# Shaping a minibinder for a DUF1905 protein

Let's begin with a phenylalanine. It sits in a loop of our target, a DUF1905 domain-containing protein, beside strands that offer more aromatic and aliphatic side chains. Facing them is a three-helix minibinder of 67 residues.

Here is the target: MTDMVEATVPLTCWRGDRGTYHLVVITGETADAIAMHARLHRLEYGRQRGFGSVKVIARIGETQWKTSVFPQNKSAPSSSEAVGPQEREWVLLVSKKVMRAEDLAEGDEVRLELELI

And here is the starting binder: HSEAEKQKILKATTAILRKHVRYLREDEGFTDNEVFMVLYVFLKEKFKNSAELFNRAMNRLDELLNQ

Computed backbone of the complex, before any changes:
């Protein structure tokens, strides 16, 4: 089953001693749609893809590339409404190539389109 | 944790990361971006209560990926 989803999300990063990795975190309705896709895929094929990931064709602006989104637990405080592994966010790495092609910078709001494979 | 204890935790974590980077690259055929993402999620959960240990472990991962 092939689904198209989109989200407008801020581009964030992790800064290390030697380099910076750029990420987007997908939440809300779009995250729910990705989770449903992953669930249906598991029912159809009898198992998860590697590490719970979902393969996607991602698009920002005119740049399109194949990649994967990976599930992570929400970063909410554990003592409030924290929910276990059922409530997921999805992370996607934005490569330096894509950053350069679309002239992106940390903090930009990017319109991300995903075709869920 | 004391700095000595943190160094022990980071040494053990680095050994785990080295094994997993090799496995993910060679046996699963993941790209380095995919290896990074898998282990980013792993370390974020493992060190959810210590931003210091998370960042130090992530730097060890970055070093391993650039070997």
């Amino acid at each position: 089953m092939t689904d198209m989803v989109e989200a407008t999300v801020p581009l964030t990063c992790w800064r290390g001693d030697r380099g910076t990795y750029h990420l987007v975190v997908i939440t809300g309705e779009t995250a729910d749609a990705i989770a449903m896709h992953a669930r249906l895929h598991r029912l159809e094929y009898g198992r998860q893809r590697g590490f719970g990931s979902v393969k996607v064709i991602a698009r920002i602006g005119e740049t399109q590339w194949k990649t994967s989104v990976f599930p992570q637990n929400k970063s909410a405080p554990s003592s409030s409404e924290a929910v276990g592994p059922q409530e997921r966010e999805w992370v996607l790495l934005v490569s330096k190539k894509v950053m350069r092609a679309e002239d992106l910078a940390e903090g930009d709001e990017v319109r991300l389109e995903l075709e869920l494979i | 944790h004391s700095e000595a204890e943190k160094q022990k935790i980071l040494k053990a974590t680095t050994a785990i990361l080295r094994k997993h980077v090799r496995y993910l690259r060679e046996d699963e055929g993941f790209t380095d971006n995919e290896v990074f993402m898998v282990l980013y999620v792993f370390l974020k959960e493992k060190f959810k209560n210590s931003a210091e240990l998370f960042n130090r472990a992530m730097n060890r991962l970055d070093e391993l990926l650039n070997q």

Every structure and effect we discuss comes from computation, with nothing measured at the bench. We compare each mutant with the reference, the best design up to that point. Mutations are always in the binder, and the residues they touch belong to the target.

## 1. p.Phe42Lys

Phe42, on helix 2, has no steady contact with the target. With p.Phe42Lys, the binder ends up binding better in the prediction, and this becomes our reference. Lys42 lies against the loop phenylalanine, target Phe51, perhaps offering the ring its flexible hydrocarbon stem while its charge stays in water.

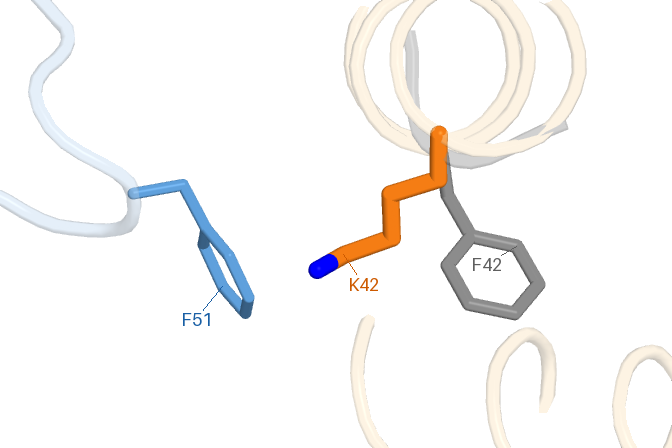
Here is p.Phe42Lys by Phe51, with the old side chain gray, the new one orange and the target blue. Each close-up shows one of several predicted models, with close polar atoms joined by dashes; the text counts only contacts that most of the models share.

## 2. p.Tyr40Leu/p.Asn66Trp

Tyr40, on helix 2, rests on target Leu23, and Asn66, on helix 3, on Arg18. Once p.Tyr40Leu/p.Asn66Trp is in the sequence, predicted affinity is far lower. Leu40 hardly reaches Leu23, and Trp66 meets Tyr21 instead of Arg18. The shorter side chain at 40 may leave a gap, but either mutation could be responsible.

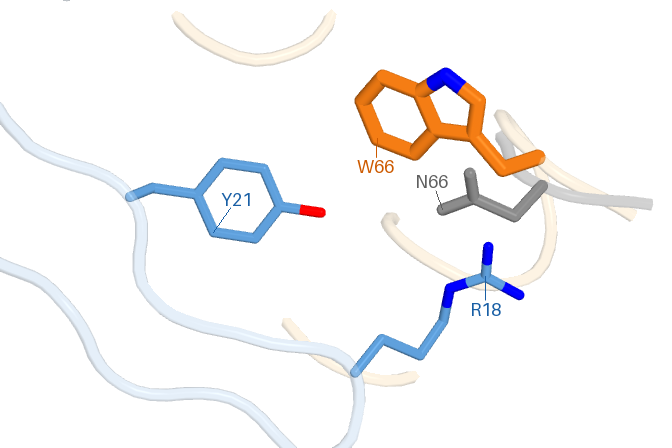
We see p.Asn66Trp with target Arg18 and Tyr21.

## 3. p.Leu24Val/p.Asp62Lys

Leu24, on helix 1, touches target Phe51, while Asp62, on helix 3, hydrogen-bonds to Tyr21. If p.Leu24Val/p.Asp62Lys is introduced, the computed verdict for binding is severe impairment. Val24 still reaches Phe51. Lys62 trades the Tyr21 bond for one to the Arg18 backbone, and a positive charge beside that arginine may be unwelcome.

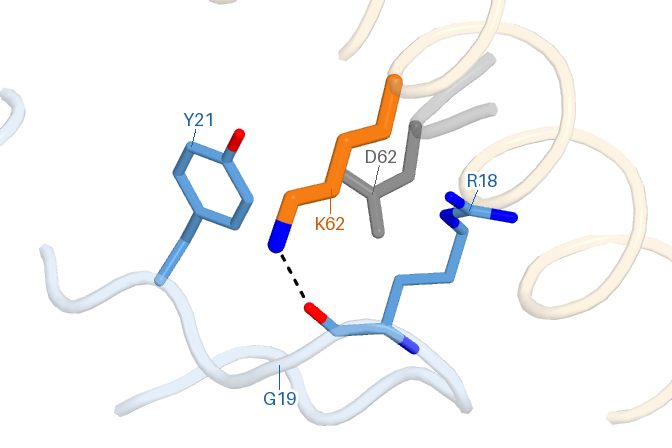
This is p.Asp62Lys near target Arg18, Gly19 and Tyr21.

## 4. p.Val41Trp

Val41, on helix 2, sits against target Gln72. As for p.Val41Trp, the binder is predicted to end up binding far worse. No reliable bound structure emerges, so we can only suspect that the indole is too bulky here.

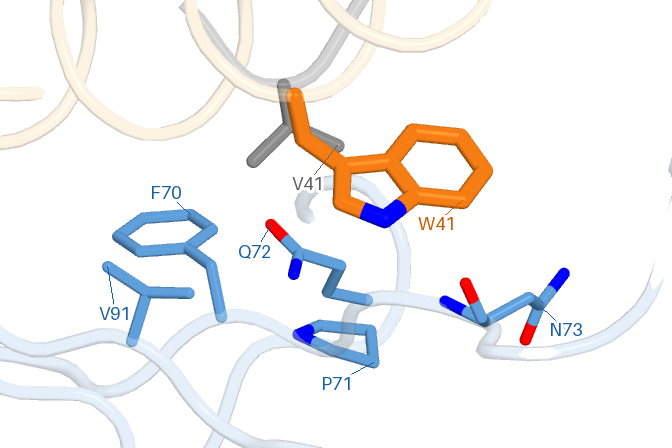
Target Phe70, Gln72 and Val91 accompany p.Val41Trp.

## 5. p.Asn33Trp

Asn33, early in helix 2, contacts target Leu93. Once p.Asn33Trp is in place, modelled affinity is much lower. Trp33 keeps that contact, but binder Phe30 and Glu34 both lose target Phe70, and Glu34 loses its hydrogen bond to Ser68. The large ring probably unsettles its neighbours.

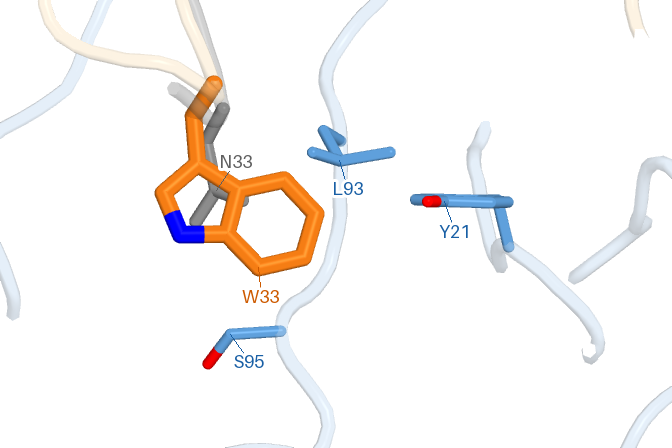
Here p.Asn33Trp appears with target Tyr21, Leu93 and Ser95.

## 6. p.Tyr40Ser/p.Met58Glu

Tyr40 covers target Leu23, and Met58, on helix 3, leans on Trp14. If we introduce p.Tyr40Ser/p.Met58Glu, the predicted verdict is a large impairment of binding. The binder cannot be placed with confidence. Both mutations replace nonpolar surface with polar groups, plausibly a poor match for these greasy partners.

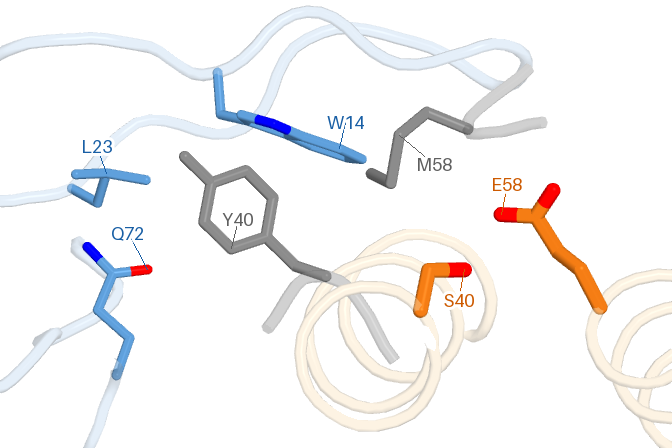
We see p.Tyr40Ser/p.Met58Glu with target Trp14, Leu23 and Gln72.

## 7. p.Tyr40Phe/p.Asn55Trp

Again we start from Tyr40 on target Leu23, now together with Asn55 of helix 3, which hydrogen-bonds to Trp14. With p.Tyr40Phe/p.Asn55Trp, the binder ends up binding far worse in the model, and its position is uncertain. Keeping a ring at 40 is not enough in this pair: the missing hydroxyl, the bulk at 55, or both could matter.

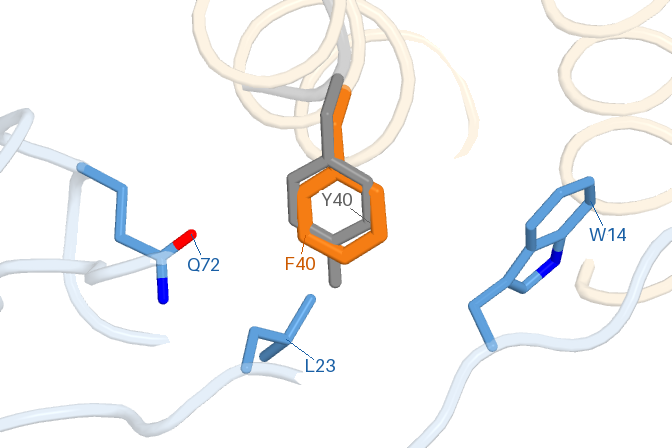
This is p.Tyr40Phe beside target Trp14, Leu23 and Gln72.

## 8. p.Glu28Trp/p.Phe30Trp

Glu28, on helix 1, only grazes target Phe51, while Phe30, in the following loop, contacts Phe51 and Phe70. Once p.Glu28Trp/p.Phe30Trp is in the sequence, expected affinity is essentially unchanged, and we keep the reference. Both tryptophans reach Gly50 and Phe51, and Trp30 retains Phe70. Binder Glu34, however, lets go of Ser68 and Phe70, so gains and losses may cancel.

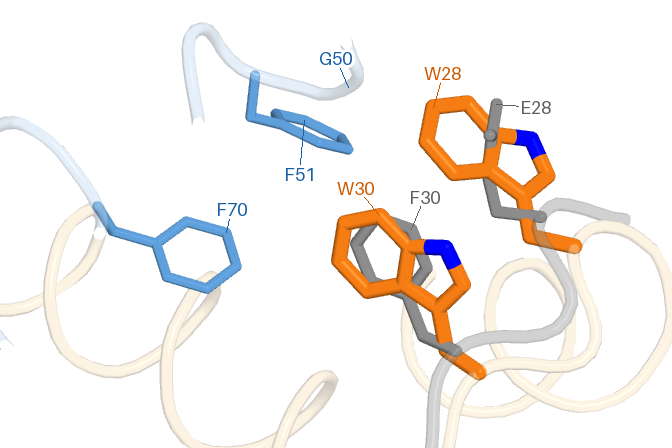
Target Gly50, Phe51 and Phe70 accompany p.Glu28Trp/p.Phe30Trp.

## 9. p.Tyr40Asn

Now Tyr40, the partner of target Leu23, changes alone. If p.Tyr40Asn is introduced, the computed verdict is severe impairment, with no trustworthy bound arrangement. This time we can assign the loss to position 40. Alongside the leucine, serine and phenylalanine mutants, it suggests a preference for the whole tyrosine, although nothing isolates the hydroxyl.

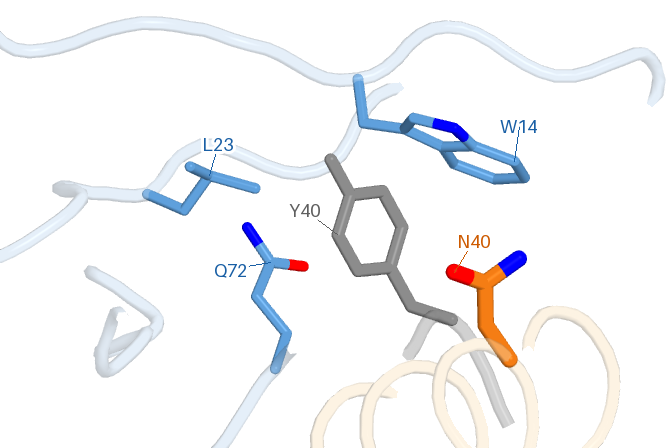
Here is p.Tyr40Asn with target Trp14, Leu23 and Gln72.

## 10. p.Glu34Trp/p.Phe36Leu

On helix 2, Glu34 hydrogen-bonds to target Ser68 and touches Phe70, while Phe36 nestles among Trp14, Tyr21 and Leu93. As for p.Glu34Trp/p.Phe36Leu, predicted binding ends up far worse. We have no dependable structure to inspect, but removing a hydrogen-bond acceptor and an aromatic ring could each be costly.

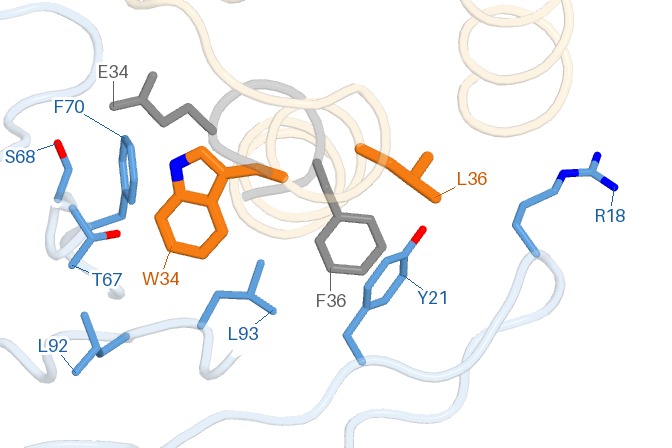
We see p.Glu34Trp/p.Phe36Leu among target Tyr21, Ser68, Phe70 and Leu93.

## 11. p.Asn33Leu/p.Glu34Thr

Asn33 meets target Leu93, and Glu34 engages Ser68 and Phe70. Once p.Asn33Leu/p.Glu34Thr is in place, computed affinity is much lower. Leu33 stays on Leu93, but Thr34 merely brushes Phe70 and makes no bond to Ser68. Binder Phe30 and Met37 also lose Phe70 and Leu23, respectively. Threonine may be too short, though we cannot separate the two mutations.

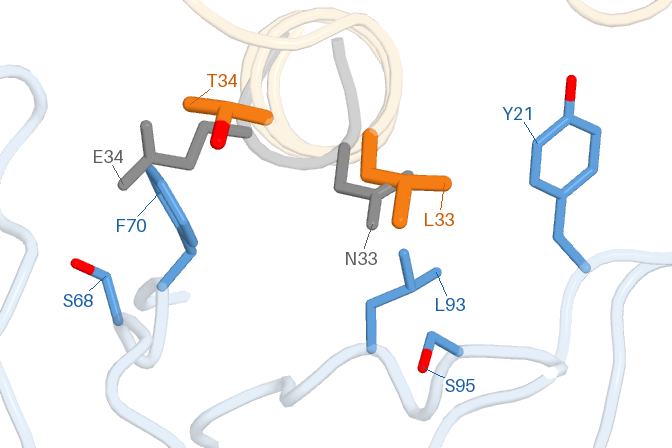
This is p.Asn33Leu/p.Glu34Thr near target Ser68, Phe70 and Leu93.

## 12. p.Val38Ala/p.Asn66Glu

Val38, on helix 2, touches target Phe51 and Phe70, and Asn66 lies against Arg18. If p.Val38Ala/p.Asn66Glu is introduced, the predicted verdict for binding is improvement, and both mutations join Lys42 in the reference. Ala38 keeps both rings, and Glu66 forms a salt bridge with Arg18. Binder His20 now reaches Phe51, and Glu34 adds a bond to the Ser68 backbone. Charge pairing and a closer fit over the small alanine may both contribute.

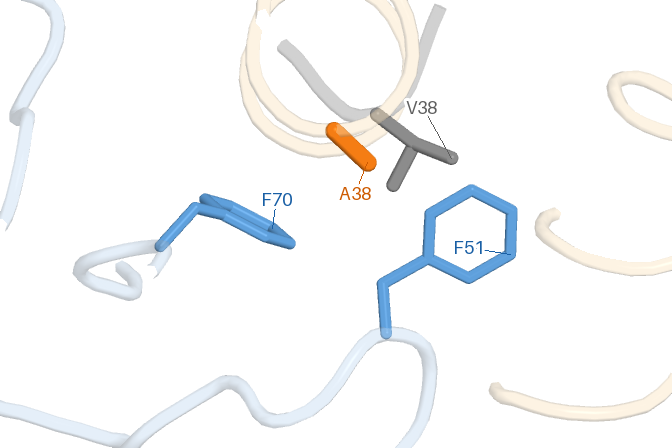
Target Phe51 and Phe70 accompany p.Val38Ala.

## 13. p.Phe30Ser/p.Lys42Arg

In this reference, Phe30 contacts target Gly50 and Phe70, and Lys42 contacts Phe51. With p.Phe30Ser/p.Lys42Arg, the binder ends up binding worse in the model. Arg42 holds on to Phe51, but Ser30 finds no lasting partner. Losing the ring is the likelier cost, even though binder Glu34 gains a salt bridge to target Lys55.

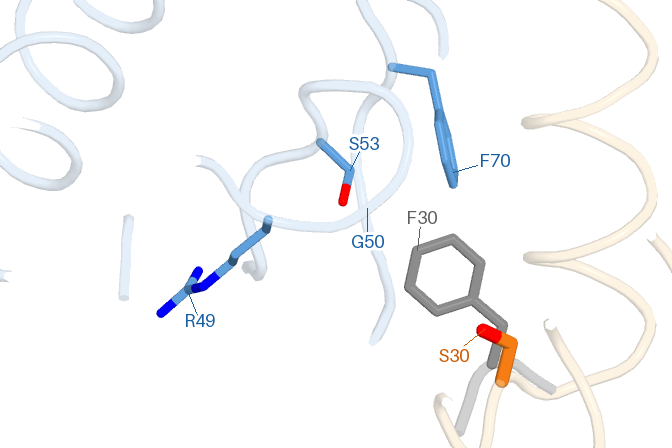
Here is p.Phe30Ser with target Arg49, Gly50, Ser53 and Phe70.

## 14. p.His20Val

His20, on helix 1, touches target Phe51. Once p.His20Val is in the sequence, predicted affinity is about the same, so the reference keeps histidine. Valine touches Phe51 too, suggesting that this contact does not need a ring.

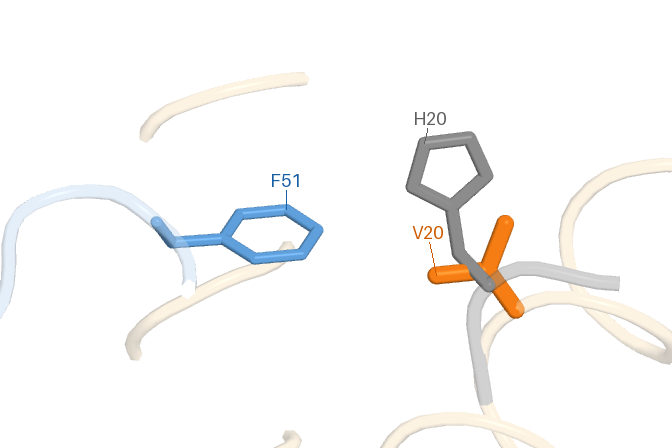
We see p.His20Val beside target Phe51.

## 15. p.Met37Trp/p.Asn59Asp

Met37, on helix 2, reaches target Leu23, Phe70, Val91 and Leu93. Asn59, on helix 3, touches Trp14 and hydrogen-bonds to the Asp17 backbone. If p.Met37Trp/p.Asn59Asp is introduced, the modelled verdict is a large impairment, and the complex has no convincing geometry. Tryptophan may overfill the hydrophobic patch, and the new aspartate may repel Asp17.

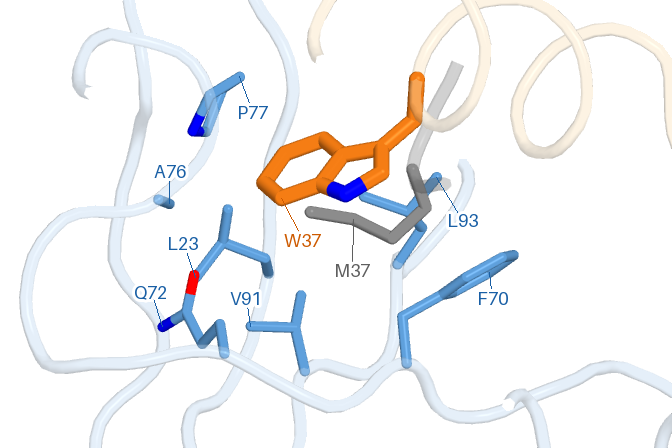
This is p.Met37Trp among target Leu23, Phe70, Val91 and Leu93.

## 16. p.Glu34Asp/p.Leu39Ser

Glu34 touches target Thr67 and Phe70 and bonds to both the side chain and backbone of Ser68. Leu39, also on helix 2, rests on Phe51. As for p.Glu34Asp/p.Leu39Ser, the binder is expected to end up binding worse. Asp34 retains only Phe70, and Ser39 has no steady partner. As with threonine, reach seems lacking at 34, though losing the leucine may also count.

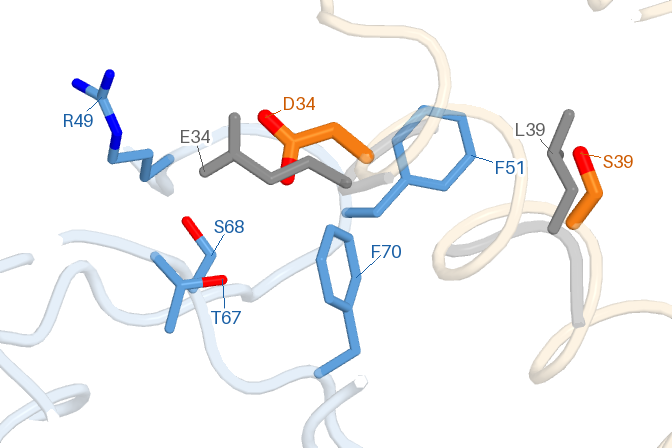
Target Phe51, Thr67, Ser68 and Phe70 accompany p.Glu34Asp/p.Leu39Ser.

## 17. p.Met37Thr/p.Asp62Val

Met37 spans target Leu23, Phe70, Val91 and Leu93, while Asp62 touches Arg18 and hydrogen-bonds to Tyr21. Once p.Met37Thr/p.Asp62Val is in the sequence, predicted affinity is higher, and both enter the reference. Thr37 keeps only Phe70 and Val91. Val62 gives up the hydrogen bond but lies against Trp14, Arg18 and Tyr21. Binder Val41 gains Val91, and Asn59 bonds to the Asp17 side chain. Compact, uncharged residues may fit better than tryptophan at 37 or lysine at 62, but neither mutation earns the credit alone.

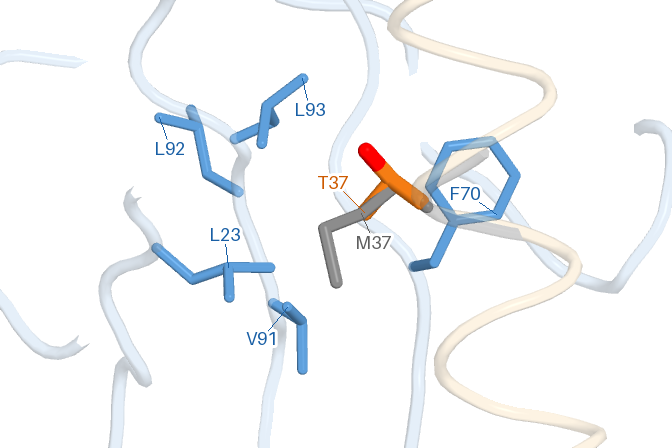
Here is p.Met37Thr with target Leu23, Phe70, Val91 and Leu93.

## What this target wants

The best design of the series carries p.Met37Thr/p.Val38Ala/p.Phe42Lys/p.Asp62Val/p.Asn66Glu. It has a confidently modelled interface and is predicted to bind far better than the start.

Its sequence is: HSEAEKQKILKATTAILRKHVRYLREDEGFTDNEVFTALYVKLKEKFKNSAELFNRAMNRLVELLEQ

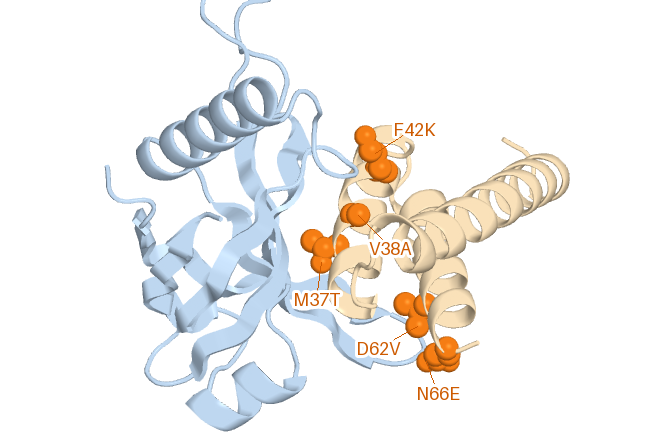
The whole complex shows the target in pale blue, the binder in pale orange, and side chains changed from the start as orange spheres.

So what do the predictions favor? Around target Phe51 and Phe70, they favor nonpolar surface, supplied by binder Leu24, Phe30, Leu39, a small Ala38 and probably the stem of Lys42. Across the strands, they favor tyrosine at binder position 40, an aromatic at 36, modest side chains at 33, 37 and 41, and a glutamate at 34 long enough to reach target Ser68. On helix 3, they favor Asn55, Met58, Asn59 and Val62 around target Trp14, with an acidic residue at 66 facing target Arg18.

The predictions argue against tryptophan at binder positions 33 and 41, and against shrinking Tyr40. Less firmly, because the mutations come in pairs, they discourage tryptophan at 37, a shorter side chain at 34, serine at 30 or 39, and a positive charge at 62.